# Sequence changes in an antibody Fv modelled against a Lin0512 family protein

The target is a Lin0512 family protein from Thermococci, possibly a single domain of it. The site spans helical segments and loops, mixing hydrophobic side chains with charged ones.

Target sequence: MKVSEWRRYVIEIGMGIDQHGQDPTKAAIKAIKDAITRVCTVGLLELFELDLERDIKAEILIGVPYSQRVNIEKVKEVIPLPCEKVVKIVEGGLKGPGIALKEFGDKTNEILVAIAFITLYVRR

Starting Fv: VH: QVQLKESGPGLVAPSQSLSITCTVSGFSLTGLMVSWIRQPPGKGLEWLGVIFSRGNPKYNSAFLSRLSISKDNSKSQVFLKMNSLQTDDTAIYYCVRFRGIDETVWGAGTTVTVSS VL: DVLMTQTPLSLPVSLGDQASISCRSSQSLLLGFTLDLLEWYLQKPGQSPQLLIYKNSNRASGVPDRFSGSGSGTDFTLKINRVEAEDLGLYYCFQGLRSPRTFGGGTKLEIK

Here is the predicted structure of the unmutated complex.
Amino acid sequence: MKVSEWRRYVIEIGMGIDQHGQDPTKAAIKAIKDAITRVCTVGLLELFELDLERDIKAEILIGVPYSQRVNIEKVKEVIPLPCEKVVKIVEGGLKGPGIALKEFGDKTNEILVAIAFITLYVRR
Amino acid sequence: QVQLKESGPGLVAPSQSLSITCTVSGFSLTGLMVSWIRQPPGKGLEWLGVIFSRGNPKYNSAFLSRLSISKDNSKSQVFLKMNSLQTDDTAIYYCVRFRGIDETVWGAGTTVTVSS
Amino acid sequence: DVLMTQTPLSLPVSLGDQASISCRSSQSLLLGFTLDLLEWYLQKPGQSPQLLIYKNSNRASGVPDRFSGSGSGTDFTLKINRVEAEDLGLYYCFQGLRSPRTFGGGTKLEIK
């Protein structure tokens, strides 16, 4: 059998903060947005001769506090890539010191910090 | 610098097949994606399909059953074949290199008329 | 398929007028949150379409600065300040993100 000819094209890291409301889904989405913004502008010119849907794939790893509470379907929905996307969410990130403000929806004084890795693979 | 030139039959009878050749110059076809677009008289532009640099084609679903796109890198040629032509397949057919940036190139187009 | 809806279909102008053409897509054209894969073309009579704007807001080489693209995601506008005679013709928006790649229905810019 032939081995896949997928090669790593780029890896980027992003960070997302949810200051209020302690929502790990929001923190994860912000981390993805941060990482993806840098990735796609670098790669556009070199990728256009390929099928953006079939010849590119994305592996996305997110570390965030309260990872089991993440709505993974919502996370996948906001990723603006036409290719196959594999998303893995793990316990990680940081709980930072904040101030609880009830009018902002806070339930604790925690600030949630998520970290995202995005790896694009291409086959040529 | 990249140039595209279509060569086709001009007139084709209904129910017959269309073959158009796009000749690419100024760059190696091995590294190029080439798309096919048509424009019926007095109507808008219609994307037919593409062949990517790897040689894999992709088609507009409306034409999937009767359209074939292939290439020969050594001859710098891309081929469009369409079966079962009808009169509404009358159009100018273009090959195009879309780039998503200021490097898109259109061929001059070749007119195909489907008539008895 | 991504449906591209242009308005208006016909846009009569006097030379020197400002013209504005709208394009709406049925799906977001964003790649990576900031990169709209939307293009604008001008087709003059008897010619192949010519690229005016790529990535929504970038003018192609040789395109005068009276042309500008704006919008994001699903809502896009081409503006022409002070229309000149060489600007007359048929304008198309085009999405380059999803296959099949699709054109808008066209807008004819013509003299009143």

All structures and outcomes here are computed rather than measured, with each change judged by how a predictive model rates the interface. Numbering is sequential along each chain and follows no antibody scheme. Binder residues are marked VH or VL, and unmarked residues belong to the target. Each round modifies the running best, initially the starting Fv, and is compared with it.

## Round 1

VH G100H + VL S99M scores about level with the start and is not kept. VH Gly100 in CDR-H3 only grazes Phe48, and histidine finds no lasting contact. In CDR-L3, VL Met99 retains the serine's hydrogen bond to Glu53, which uses the binder's backbone.

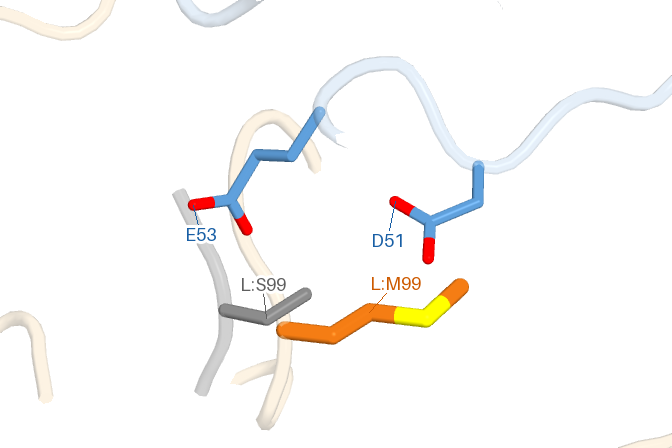
VL S99M near Asp51 and Glu53, with the old side chain gray, the new one orange and target residues blue. Throughout, dashed lines are the polar contacts of just the one model drawn; some don't hold up in repeat predictions, and the text doesn't count them.

## Round 2

VH R97S + VL R98K is predicted to impair binding. Serine cannot replace the salt bridge from VH Arg97 to Glu49, and VH Arg99 and VH Met33 also lose their polar links to that glutamate. VL Lys98 gives up the arginine's packing against Pro82, as does neighboring VL Leu97. Either set of losses could be responsible.

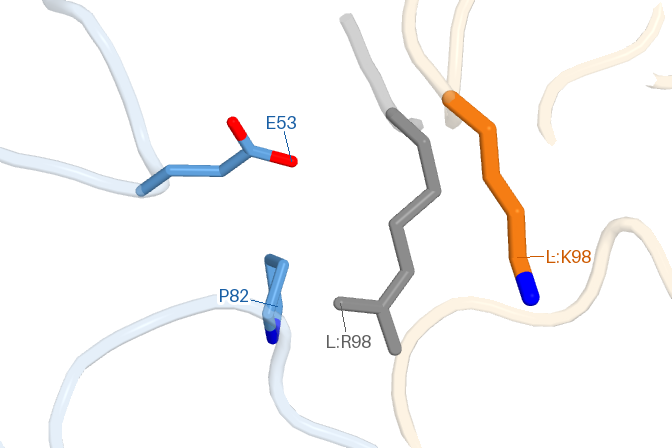
VL R98K with Glu53 and Pro82.

## Round 3

With VH F52Y + VH R54G, both in CDR-H2, the Fv is less likely to bind, by the model. Tyrosine rests on Leu50 and Asp51 as phenylalanine does. Glycine, however, forfeits the arginine's salt bridge to Asp55 and its packing against Leu50, Arg123 and Arg124. The intervening VH Ser53 also lets go of Glu49.

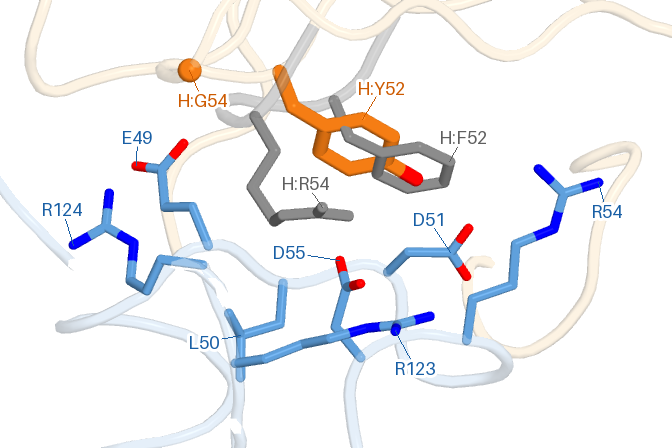
VH F52Y + VH R54G with Glu49, Leu50, Asp51, Asp55, Arg123 and Arg124.

## Round 4

VH S53R + VH R99Y scores below the running best. Both new side chains touch Glu49, but the hydrogen bonds of VH Ser53 to its backbone disappear, along with the salt bridge from VH Arg99 and that arginine's bond to the Leu45 backbone. VH Arg53 also approaches the like-charged Arg124. Packing seems a poor substitute for these polar links.

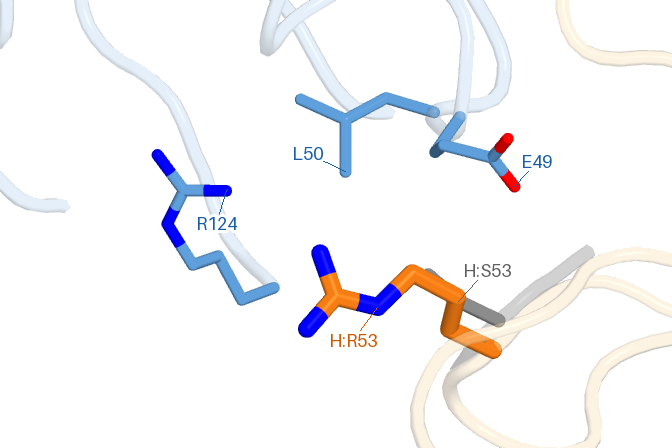
VH S53R with Glu49, Leu50 and Arg124.

## Round 5

VH G100V + VL L37E is predicted to impair binding severely. The model cannot place this Fv reliably, so its contacts are unknown. Both original residues lie by Phe48, against which VL Leu37 of CDR-L1 packs, and a carboxylate would plausibly suit that hydrophobic spot poorly.

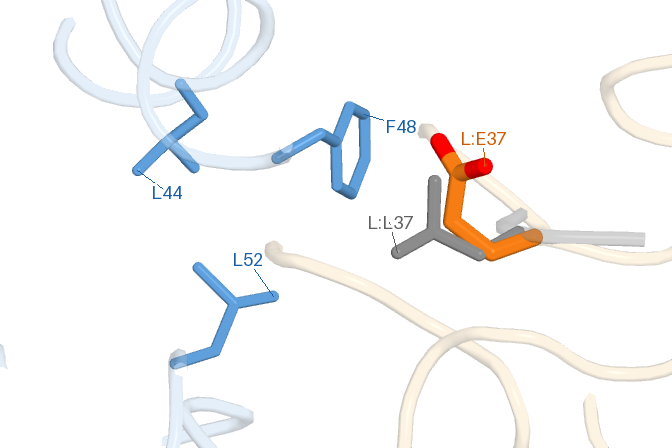
VL L37E with Leu44, Phe48 and Leu52.

## Round 6

VH F52H + VH G100D falls far below the running best, with no dependable binding geometry. Histidine would offer Leu50 a smaller, more polar ring, while aspartate adds negative charge opposite an already acidic loop. Either explanation is conjecture.

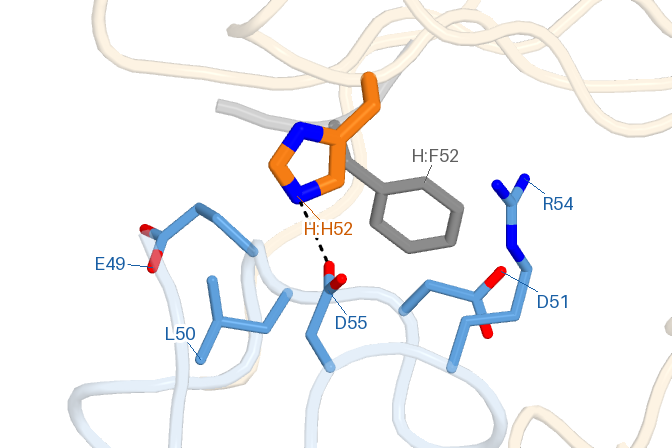
VH F52H with Glu49, Leu50 and Asp51.

## Round 7

VH G100Y + VL L37Y makes binding much less likely, by the model, and leaves the placement uncertain. Two large rings replace a glycine and a leucine that both border Phe48. Crowding is possible, but this pair alone cannot show whether one ring or both are at fault.

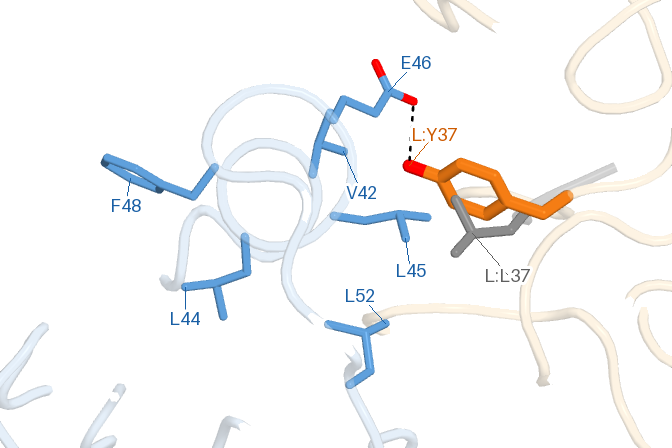
VL L37Y with Leu44, Leu45, Phe48 and Leu52.

## Round 8

VH F52Y + VL L30M leaves predicted binding essentially unchanged and is not adopted. VH Tyr52 keeps Leu50 and Asp51, and VL Met30, like leucine, only brushes Pro80. VH Ser53 loses Glu49 as in round 3, this time without evident cost, which suggests that removing VH Arg54 caused that earlier decline.

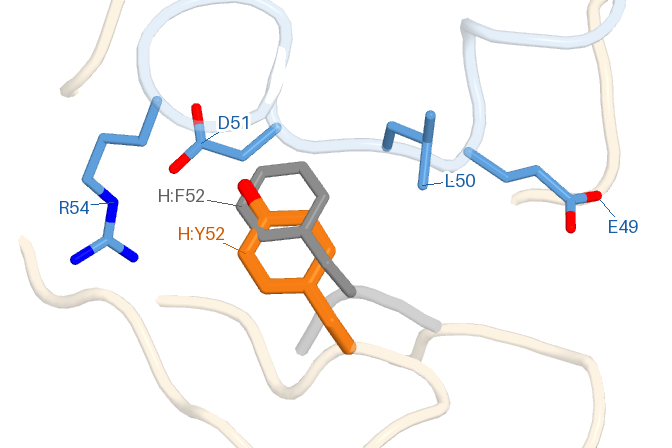
VH F52Y with Glu49, Leu50, Asp51 and the target's Arg54.

## Round 9

VL G32R + VL S99A scores far below the running best, and no trustworthy complex emerges. The original residues both bond through their backbones, VL Gly32 to Pro80 and VL Ser99 to Glu53. Since methionine is tolerated at VL 99, a bulky arginine at the close backbone contact is the likelier culprit.

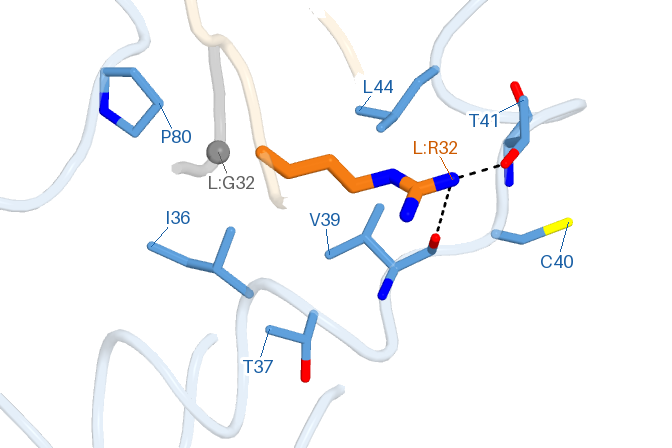
VL G32R with Ile36, Thr37, Thr41 and Pro80.

## Round 10

The model predicts that VL L30I + VL L37M impairs binding. VL Ile30 stays marginal to Pro80, and VL Met37 still meets Phe48. Farther away, VH Met33 and VH Ser53 lose contacts with Glu49, but the similar VH Ser53 loss in round 8 is harmless, so the contacts do not clearly explain this result.

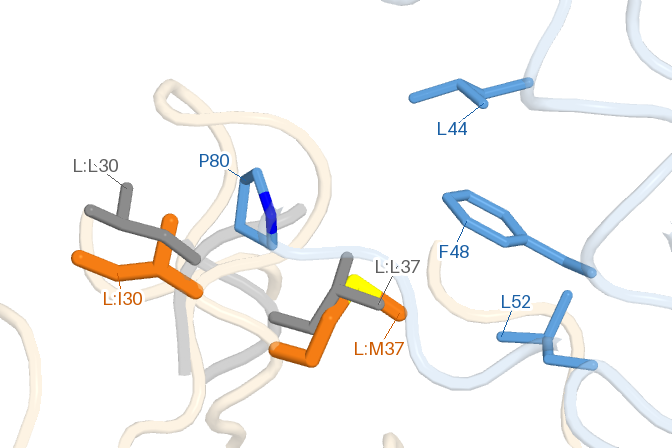
VL L30I + VL L37M with Leu44, Phe48, Leu52 and Pro80.

## Round 11

VH K58R + VH G100Y is predicted to improve binding and becomes the running best. VH Arg58 preserves the lysine's salt bridges to Asp51 and Glu53 and adds packing against the target's Arg54, despite their like charges. Where glycine offers almost nothing, VH Tyr100 covers Leu45 and Leu52 and hydrogen-bonds to the Leu50 backbone.

The Fv also shifts, bringing VL Leu31 onto Leu45 and VH Ile101 onto Glu46. Covering the leucines plausibly helps, though neither change is tested alone. Round 7 now appears to reflect VL Tyr37 or a clash between the two tyrosines.

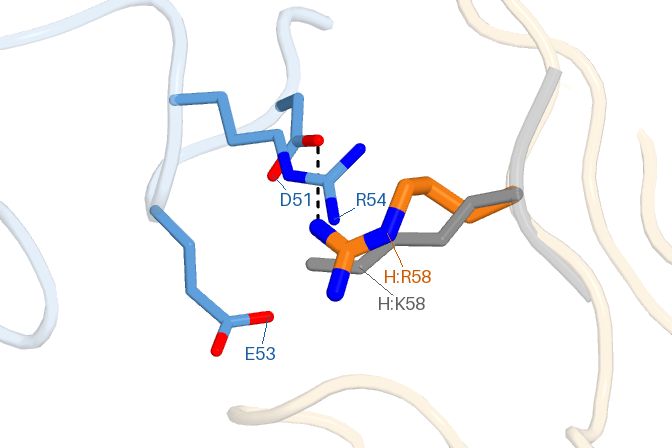
VH K58R with the target's Asp51, Glu53 and Arg54.

## Round 12

VH L32I + VL L31F scores above the running best and is carried forward. In CDR-H1, VH Ile32 settles against Glu49, which leucine scarcely reaches. In CDR-L1, VL Phe31 keeps the leucine's contacts with Leu45, Leu52 and Pro82 and extends to Thr41, Leu44 and Leu81. The broad ring seems to fill this largely hydrophobic patch better, although the gain belongs to the pair.

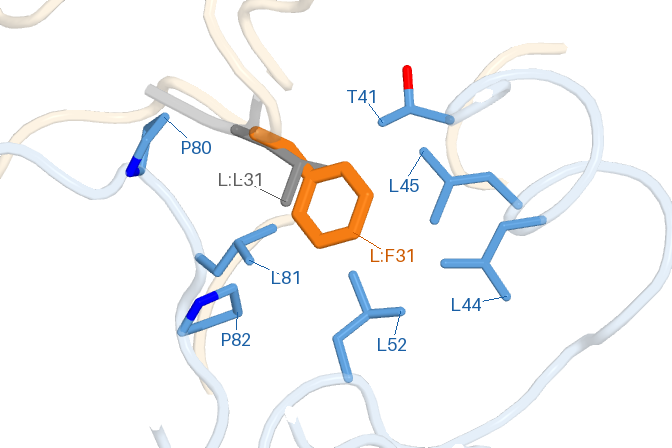
VL L31F with Thr41, Leu44, Leu45, Leu52, Leu81 and Pro82.

## Round 13

VL L37Y + VL R98T sharply impairs predicted binding. VL Leu37 now lies against Leu45, whereas tyrosine meets Leu52 instead. The shorter VL Thr98 retains Glu53 but loses Pro82, and VH Ile32 leaves Glu49. Both changes sit at positions altered in earlier declines, so either may contribute.

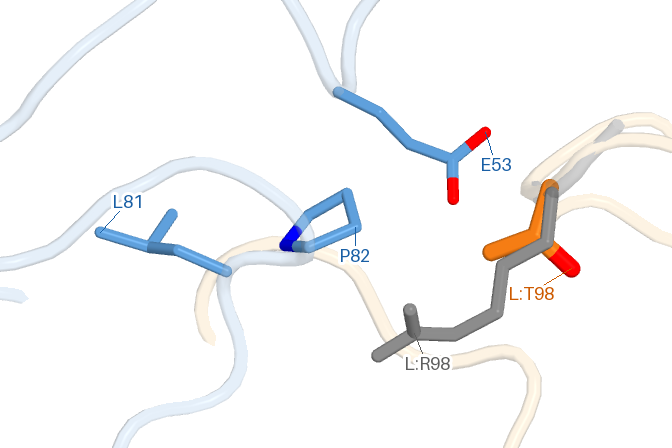
VL R98T with Glu53, Leu81 and Pro82.

## Round 14

VH F52Y + VH R54G, the pair from round 3, now scores on a par with the running best and is not retained. Tyrosine again keeps Leu50 and Asp51. Glycine surrenders the Asp55 salt bridge, a hydrogen bond to Ser4 and all the arginine's packing. The contacts added since round 3 may make these dispensable.

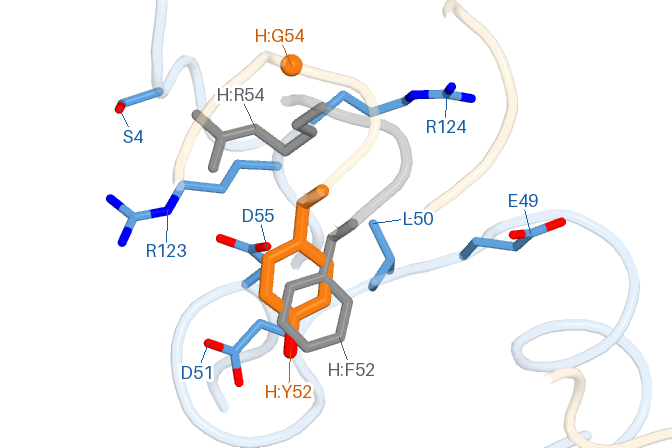
VH F52Y + VH R54G with Ser4, Leu50, Asp51, Asp55, Arg123 and Arg124.

## Round 15

VL L97Y + VL S99N is more likely to bind, by the model, and takes over as the running best. VL Tyr97 maintains the leucine's packing on Pro82 and adds a hydrogen bond to the Leu81 backbone. VL Asn99 keeps the backbone bond to Glu53, while its amide reaches Asp51 and Glu53. These additions apparently outweigh losses elsewhere, including the bond from VH Tyr100 to Leu50.

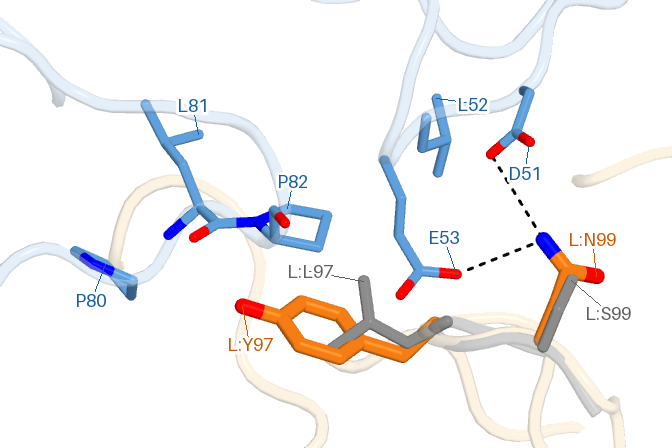
VL L97Y + VL S99N with Asp51, Glu53, Leu81 and Pro82.

## Round 16

VH Y100Q + VL G32K scores below the running best. VH Gln100 touches Leu45 but, unlike tyrosine, misses Leu52. VL Lys32 preserves the backbone bond to Pro80, packs against Thr41 and bonds to the Val39 backbone. However, VL Phe31 loses Leu44 and VL Tyr97 loses its Leu81 bond. Reduced hydrophobic coverage may explain the drop.

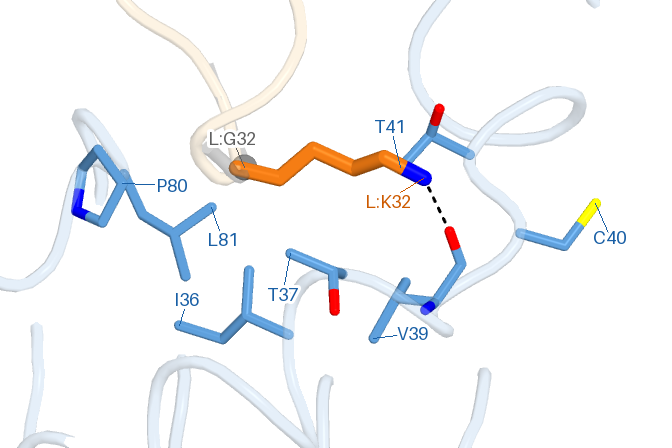
VL G32K with Val39, Thr41, Pro80 and Leu81.

## The best design and what the site favors

The round 15 design is the overall best, scoring far above the start with a confidently modelled interface. It carries VH L32I + VH K58R + VH G100Y and VL L31F + VL L97Y + VL S99N.

Final Fv: VH: QVQLKESGPGLVAPSQSLSITCTVSGFSLTGIMVSWIRQPPGKGLEWLGVIFSRGNPRYNSAFLSRLSISKDNSKSQVFLKMNSLQTDDTAIYYCVRFRYIDETVWGAGTTVTVSS VL: DVLMTQTPLSLPVSLGDQASISCRSSQSLLFGFTLDLLEWYLQKPGQSPQLLIYKNSNRASGVPDRFSGSGSGTDFTLKINRVEAEDLGLYYCFQGYRNPRTFGGGTKLEIK

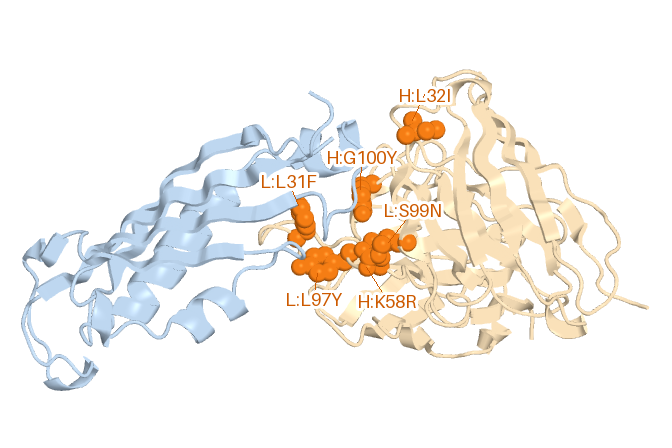
The final complex, with the target pale blue, the binder pale orange and side chains that differ from the start as orange spheres.

The predictions favor positive charge and hydrogen-bond donors along the acidic loop: arginines at VH 97 and VH 99 for Glu49, and VH Arg58 and VL Asn99 for Asp51 and Glu53. Over the hydrophobic surface they favor aromatic rings, with VH Tyr100 on Leu45 and Leu52, VL Phe31 among Leu44, Leu45 and Leu81, and VL Tyr97 on Pro82. VH 52 accepts phenylalanine or tyrosine against Leu50, and VH Arg54 appears to matter less in the improved interface.

They also favor keeping leucine at VL 37, glycine at VL 32 and arginine at VL 98. Every variant replacing one of these scores lower, although always with a second change present. The main things to avoid appear to be removing the salt bridges to Glu49, adding acidic side chains near the 45–55 segment, and placing bulk at VL 32 or VL 37.